# Editing a minibinder against a carboxypeptidase regulatory-like domain

Our target was a carboxypeptidase regulatory-like domain-containing protein from Planctomycetaceae, possibly just one domain of it.

Target sequence: MLPSYNTTAFHLCLLLLIALSGCNSSNTPEIPLAPVAGTVMADGQPVVKAMVTFFPNGDTIGKPSFGLTDEKGHYELNFVDDRKGCLPGKHLVTISKFAQPDGSPFPKDMAPEMQTANGIEHIPARFSSSQQTKLYAEVSAEGGQFPFEISLK

Its site combined hydrophobic side chains on strands, a short helix, and loops bearing charged residues. Facing it was a 71-residue minibinder with four helices.

Starting binder: VSEFDRAVDKFFEYLARAGSDAFPNLVFQDEEVMRLMKIVKNDPDPRVAREAREKLERRMERYARGAKARQ

Predicted structure:
Amino acid sequence: MLPSYNTTAFHLCLLLLIALSGCNSSNTPEIPLAPVAGTVMADGQPVVKAMVTFFPNGDTIGKPSFGLTDEKGHYELNFVDDRKGCLPGKHLVTISKFAQPDGSPFPKDMAPEMQTANGIEHIPARFSSSQQTKLYAEVSAEGGQFPFEISLK
Amino acid sequence: VSEFDRAVDKFFEYLARAGSDAFPNLVFQDEEVMRLMKIVKNDPDPRVAREAREKLERRMERYARGAKARQ
Repeated sequence: MLPSYNTTAFHLCLLLLIALSGCNSSNTPEIPLAPVAGTVMADGQPVVKAMVTFFPNGDTIGKPSFGLTDEKGHYELNFVDDRKGCLPGKHLVTISKFAQPDGSPFPKDMAPEMQTANGIEHIPARFSSSQQTKLYAEVSAEGGQFPFEISLK
Repeated sequence: VSEFDRAVDKFFEYLARAGSDAFPNLVFQDEEVMRLMKIVKNDPDPRVAREAREKLERRMERYARGAKARQ
């Protein structure tokens, strides 16, 4: 931290900051995301329309990424801003299927507060709770495939 | 602090208040939420981005309020 301002020191500090910042127009550089995909299987069957969440964990700092599984249990992660991928580093993983009691998805026109109030979690807390899960992923800058095999029993 | 950063911070505030993983599950499957998030991040007009952020936050609050009601 510079202790005082003067014209010469200010100009040198400004030039250094410009050189380090590059040509970024947003004042902060975007952190590169690693592409992550995988499958979720439960007792040999695909887990369909479940949300897979990667929460930064340990020394990993940042925001989570989310992916919804398809009819084959396949998911691809998106960051919170809808860009594909997640931050590199260690993550804690949850698998959650919050849906109507019969397992079906909510109608698109159902009020948000009613969806949350009337739904239930179909996946056991040992996988769906961020406070109980033991699922982890170590994500390299190059990303990769992260399959999960869980037991609903 | 960008409008997008404000929206992301508010999302985590609601996530913590909701106390359940249902919040991201429902929120990120909501087409209107995703549409508003893209506007907040990408629209060059700061008034449009702010209006979208405010709409987004009101919609996220409705999901969080429903989670509180389950408890």

The binder's first two helices lay against target residues including Met51, Phe66 and Phe98, while its fourth met the target's helix from Pro112 to Ala117. Every structure and binding outcome here was computed, not measured.

## Round 1: Phe28 to Ala, Glu31 to Gln, Arg62 to Tyr

The binder's Phe28 rested on target Phe66, while Glu31 and Arg62 formed salt bridges with target Lys108 and Glu113. With all three replaced, predicted affinity decreased sharply, and we kept the starting design.

Ala28 touched target Met51 instead, and the other two kept their neighbours without the charge pairing. Any of these losses could have mattered.

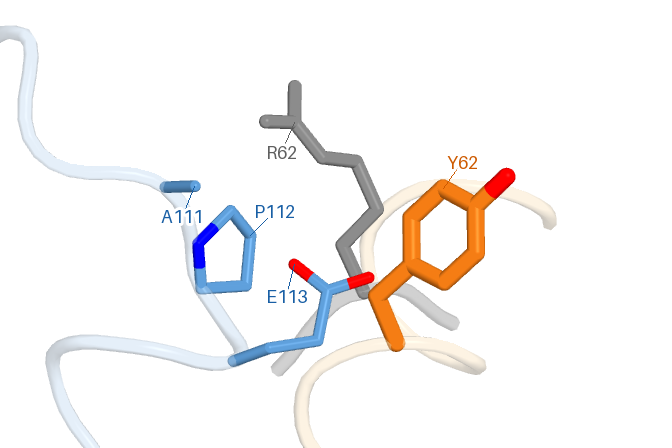
Binder Arg62 to Tyr beside target Pro112 and Glu113, with the old side chain gray, the new one orange and target residues blue. Dashes in these pictures mark polar contacts in a single prediction; some don't hold up in repeat predictions, and the text doesn't count them.

## Round 2: Leu15 to Tyr

Leu15, in the binder's first helix, had no lasting contact with the target. Tyrosine there was predicted to boost binding greatly, and we carried it forward.

Tyr15 reached target Phe10, Leu14 and Phe55 and hydrogen-bonded to Ser130. Its longer, hydroxyl-tipped side chain probably spanned a gap that leucine could not.

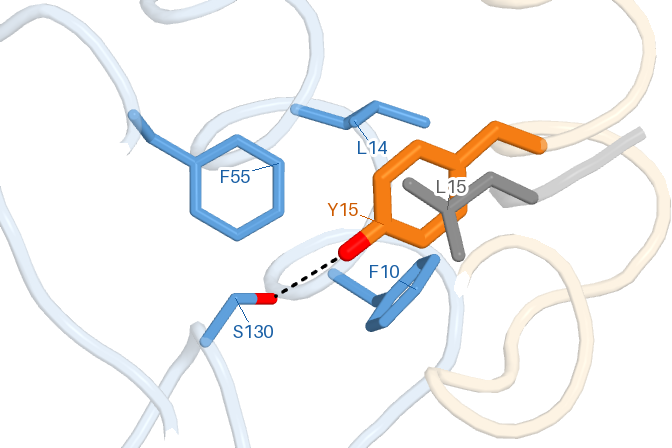
Binder Leu15 to Tyr, with target Phe10, Leu14, Phe55 and Ser130.

## Round 3: Asp21 to Glu, Asn25 to Phe, Ala67 to Leu

Each original binder residue made hydrogen bonds: loop residue Asp21 to target Ser130, second-helix Asn25 to Ser96, and fourth-helix Ala67, through its backbone, to Thr116. The triple edit outperformed in silico and became the best design so far.

The binder shifted, placing Glu21 on target Phe55, Leu67 on Phe98 and Thr116, and Phe25 among Ala50, Met51, Leu68, Lys97 and Phe98. Added hydrophobic packing may have outweighed the lost hydrogen bonds, though we cannot credit any single edit.

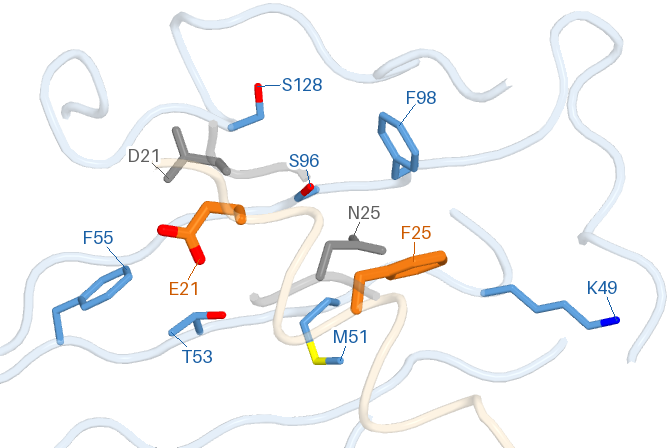
Binder Asn25 to Phe and Asp21 to Glu, with target Met51, Phe55, Ser96 and Phe98.

## Round 4: Glu21 to His

The binder's Glu21 now lay against target Phe55. Histidine in its place was predicted to diminish binding, so glutamate stayed.

His21 kept that contact and added a hydrogen bond to target Ser130, but contacts with target Leu68 and Phe98 were lost elsewhere. Perhaps the local gain cost some of the wider fit.

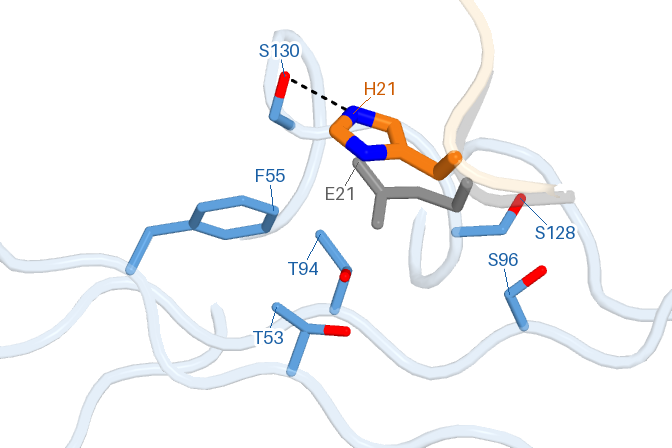
Binder Glu21 to His near target Phe55 and Ser130.

## Round 5: Gly66 to Arg

Gly66, in the binder's fourth helix, only grazed target Thr116. The arginine variant underperformed badly in silico and was dropped.

Arg66 reached target Glu113 and Thr116, while neighbouring binder Leu67 lost target Phe98. Glycine may have allowed a close approach that a long side chain obstructed.

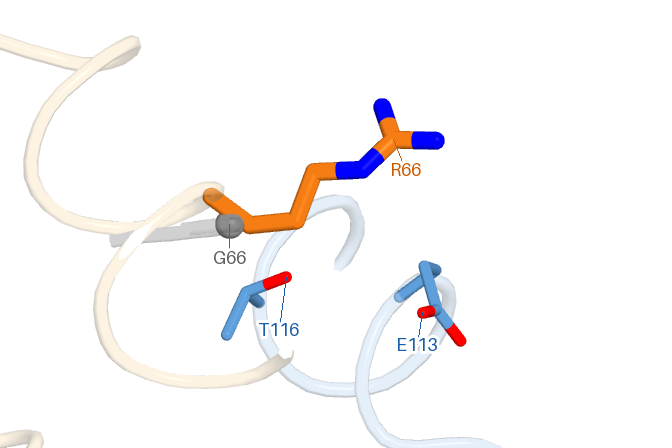
Binder Gly66 to Arg beside target Glu113 and Thr116.

## Round 6: Tyr63 to Val

On the same helix, binder Tyr63 pressed against target Pro112 and Gln115, hydrogen-bonding to the latter. Predicted affinity decreased steeply with valine, and tyrosine remained.

Val63 retained only the proline contact. It was probably too short to fill the space, and it had no hydroxyl to offer.

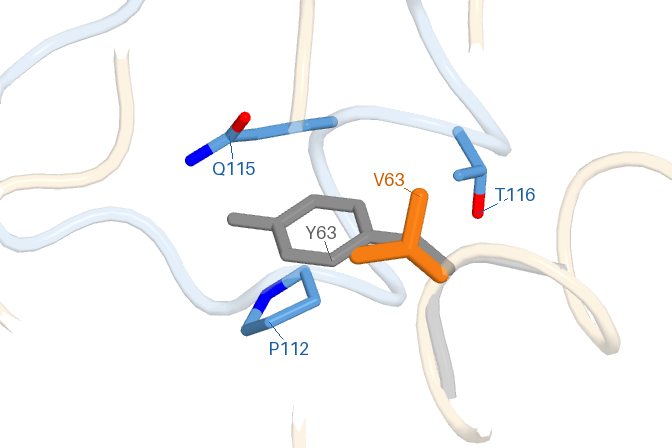
Binder Tyr63 to Val, with target Pro112, Gln115 and Thr116.

## Round 7: Phe25 to Val, Arg59 to Met

Binder Phe25 occupied the patch around target Met51 and Phe98, and fourth-helix Arg59 touched target Pro112. Together, the edits left predicted affinity about unchanged, and neither was kept.

Val25 contacted target Met51, Ser96 and Phe98, while Met59 found no steady partner. Apparently neither the ring nor the arginine was essential, although opposing effects could have cancelled.

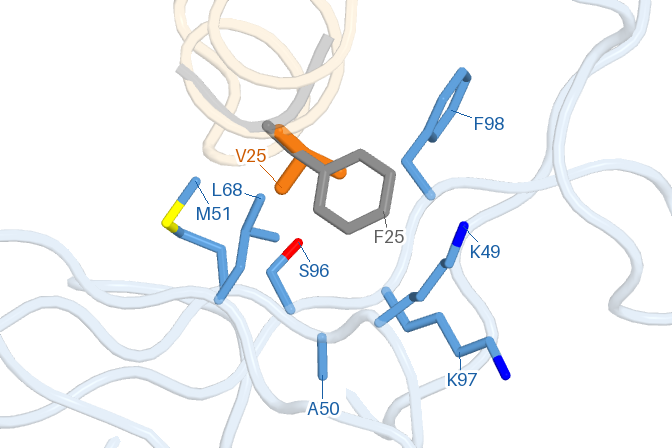
Binder Phe25 to Val among target Met51, Ser96 and Phe98.

## Round 8: Arg62 to Asp

Binder Arg62 leaned on target Pro112 and paired with Glu113. Reversing its charge with aspartate was predicted to diminish binding, so we retained arginine.

Asp62 still touched the proline but put a negative charge near the glutamate. Losing the salt bridge, as also happened with tyrosine here, was a likely cost, now compounded by repulsion.

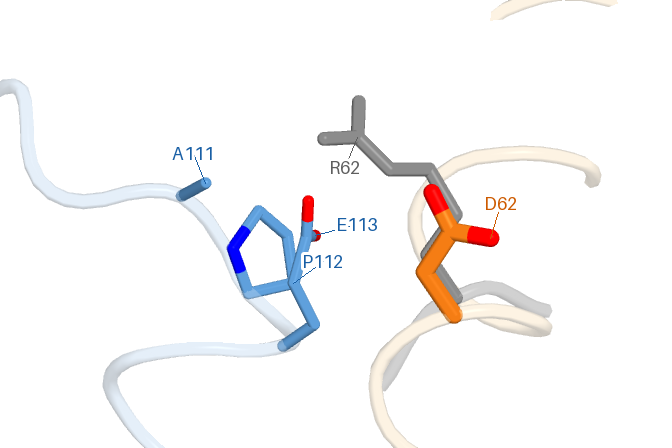
Binder Arg62 to Asp next to target Pro112 and Glu113.

## Round 9: Phe12 to Leu, Phe25 to Leu

The binder's first-helix Phe12 touched target Lys63, Pro64 and Val80, and Phe25 still sat by target Met51 and Phe98. With leucine at both positions, predicted affinity increased, giving a new best design so far.

Leu12 kept the same partners, and Leu25 held target Met51, Lys97 and Phe98. Binder Asp9 also gained a salt bridge to target Lys63. Smaller hydrophobic side chains may have let the helices settle better, but neither edit was tested alone.

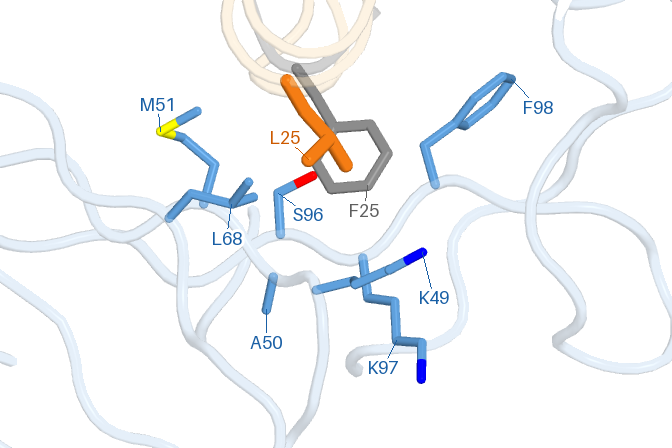
Binder Phe25 to Leu among target Met51, Lys97 and Phe98.

## Round 10: Val8 to His, Gln29 to Asp

Val8, in the binder's first helix, met target Val80 and Asp81, while second-helix Gln29 met Leu68. This variant performed about as well in silico as the best design so far and was not adopted.

His8 preserved both contacts, and Asp29 swapped its packing for a salt bridge with target Lys49, possibly an even trade.

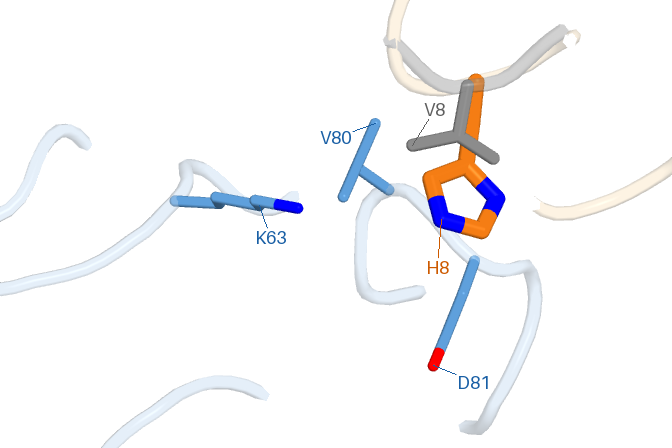
Binder Val8 to His, with target Lys63, Val80 and Asp81.

## Round 11: Phe28 to Leu, Leu67 to Tyr

The binder's second-helix Phe28 covered target Met51 and Phe66, and Leu67 covered Phe98 and Thr116. The edited pair underperformed in silico and was set aside.

Both replacements kept their partners, so those contacts do not explain the result. Elsewhere, binder Pro24 left target Met51, and binder Lys41 lost its salt bridge with Asp82, which may have contributed.

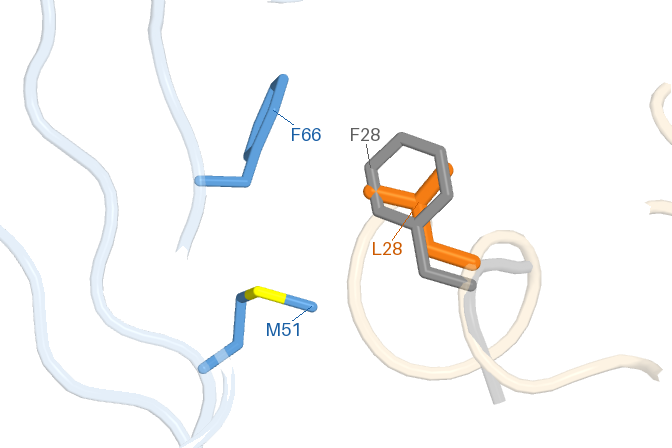
Binder Phe28 to Leu against target Met51 and Phe66.

## Round 12: Glu21 to Trp, Gln29 to Leu, Arg59 to Tyr

Beforehand, binder Glu21 contacted target Phe55 and Thr94, Gln29 contacted Leu68, and Arg59 contacted Pro112. The three edits were predicted to diminish binding greatly, and none went forward.

Trp21 lay on target Ser128 and made a backbone hydrogen bond to Ser96, Leu29 scarcely reached Leu68, and Tyr59 stayed on Pro112. Several contacts vanished elsewhere, suggesting that one or both new rings disturbed the fit.

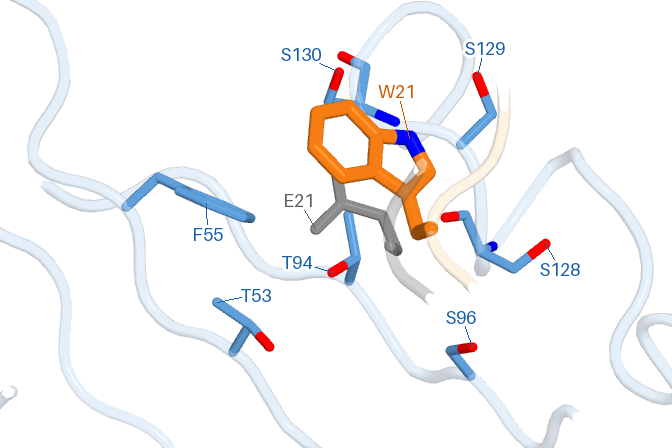
Binder Glu21 to Trp near target Phe55, Thr94, Ser96 and Ser128.

## Round 13: Val8 to Phe, Glu21 to Ser

Again, binder Val8 sat on target Val80 and Asp81, and Glu21 on Phe55 and Thr94. Enlarging one and shrinking the other brought a large decrease in predicted affinity, so both edits were discarded.

Phe8 kept only Val80, which binder Phe11 and Leu12 no longer touched. Ser21 hydrogen-bonded to target Thr94 and the Ser128 backbone but left Phe55. Crowding by the ring or lost loop packing could have been responsible.

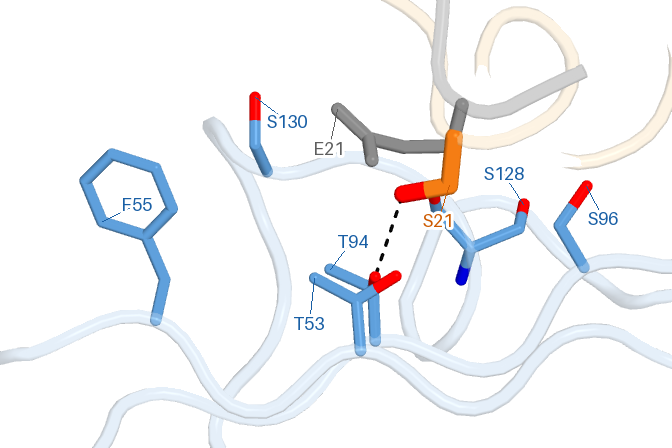
Binder Glu21 to Ser, with target Phe55, Thr94 and Ser128.

## Round 14: Phe11 to Leu, Glu31 to Pro, Arg70 to Ala

Binder Phe11 touched target Phe66 and Val80, and third-helix Glu31 paired with Lys108. Near the binder's end, Arg70 lay on target Phe98 and hydrogen-bonded to the backbones of Thr116 and Gly119. Predicted affinity hardly moved when all three changed, and we kept the originals.

Leu11 and Ala70 merely brushed the target, and Pro31 touched Lys108 without a salt bridge. The contacts do not explain why so much could go at so little cost.

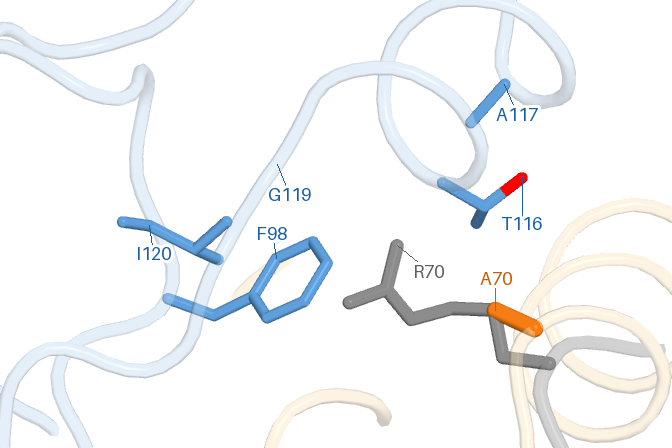
Binder Arg70 to Ala beside target Phe98, Thr116 and Gly119.

## Round 15: Tyr15 to Gln, Leu26 to Ser

By now, binder Tyr15 rested on target Phe55 and Phe66, and second-helix Leu26 on Phe98 and Phe106. The polar replacements underperformed by a wide margin in silico and were rejected.

The binder moved, with Gln15 hydrogen-bonding to target Ser130 and Ser26 only skimming Met51 and Phe98. Uncovering the target's aromatic rings probably hurt, though each edit's share is unknown.

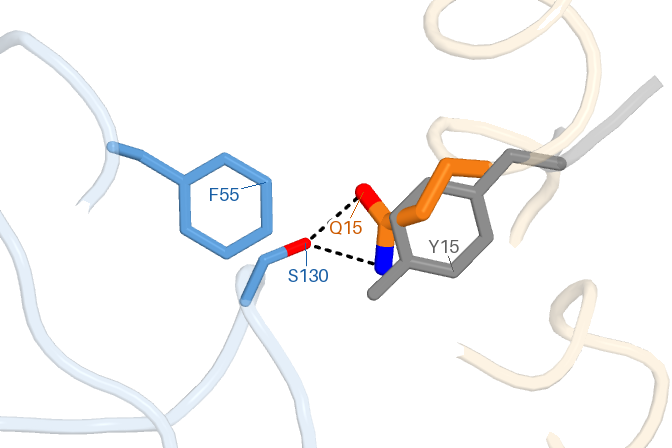
Binder Tyr15 to Gln near target Phe55 and Ser130, with the old binder laid onto the new pose.

## Round 16: Arg59 to Trp

Binder Arg59 had just one target partner, Pro112. Tryptophan here was predicted to diminish binding severely, and arginine stayed.

Trp59 also touched the proline, but the binder repositioned, and its first helix lost contacts with target Val80 and Phe66. Since methionine had appeared in a neutral variant and tyrosine in a much poorer one, rigid bulk was the likely problem.

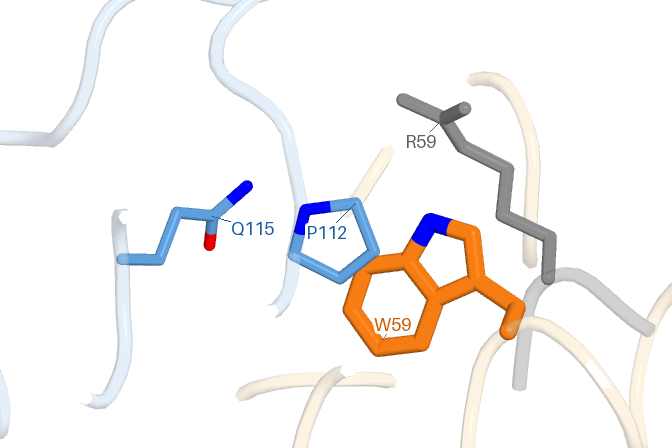
Binder Arg59 to Trp beside target Pro112 and Gln115.

## The final design and what this target wants

The best design overall came from round 9. It carried Phe12 to Leu, Leu15 to Tyr, Asp21 to Glu, Asn25 to Leu and Ala67 to Leu, and it far outperformed the start in silico, with a confidently predicted interface.

Final binder: VSEFDRAVDKFLEYYARAGSEAFPLLVFQDEEVMRLMKIVKNDPDPRVAREAREKLERRMERYARGLKARQ

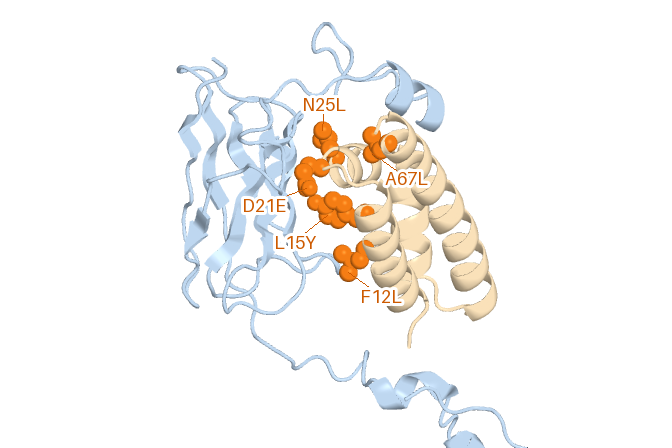
The whole final complex, with the target pale blue, the binder pale orange and side chains that differ from the start as orange spheres.

So what did the predictions favor? The clearest evidence, from single edits, supported binder Tyr15 reaching target Phe55, Tyr63 against Pro112 and Gln115, and positively charged Arg62 beside Glu113.

Combined edits pointed, less directly, to hydrophobic cover for target Met51, Phe66, Phe98 and Phe106, supplied by leucines at binder positions 25, 26 and 67 and phenylalanine at 28. Leucine also seemed to suit position 12, against the target's loops. At binder position 21, glutamate was preferred to histidine, and variants containing tryptophan or serine fared poorly.

The predictions argued against aromatic bulk at binder position 59, a negative charge at 62, arginine in place of Gly66, and smaller polar residues at 15 and 26 together. A new hydrogen bond was no guarantee of higher predicted affinity when packing was lost around it.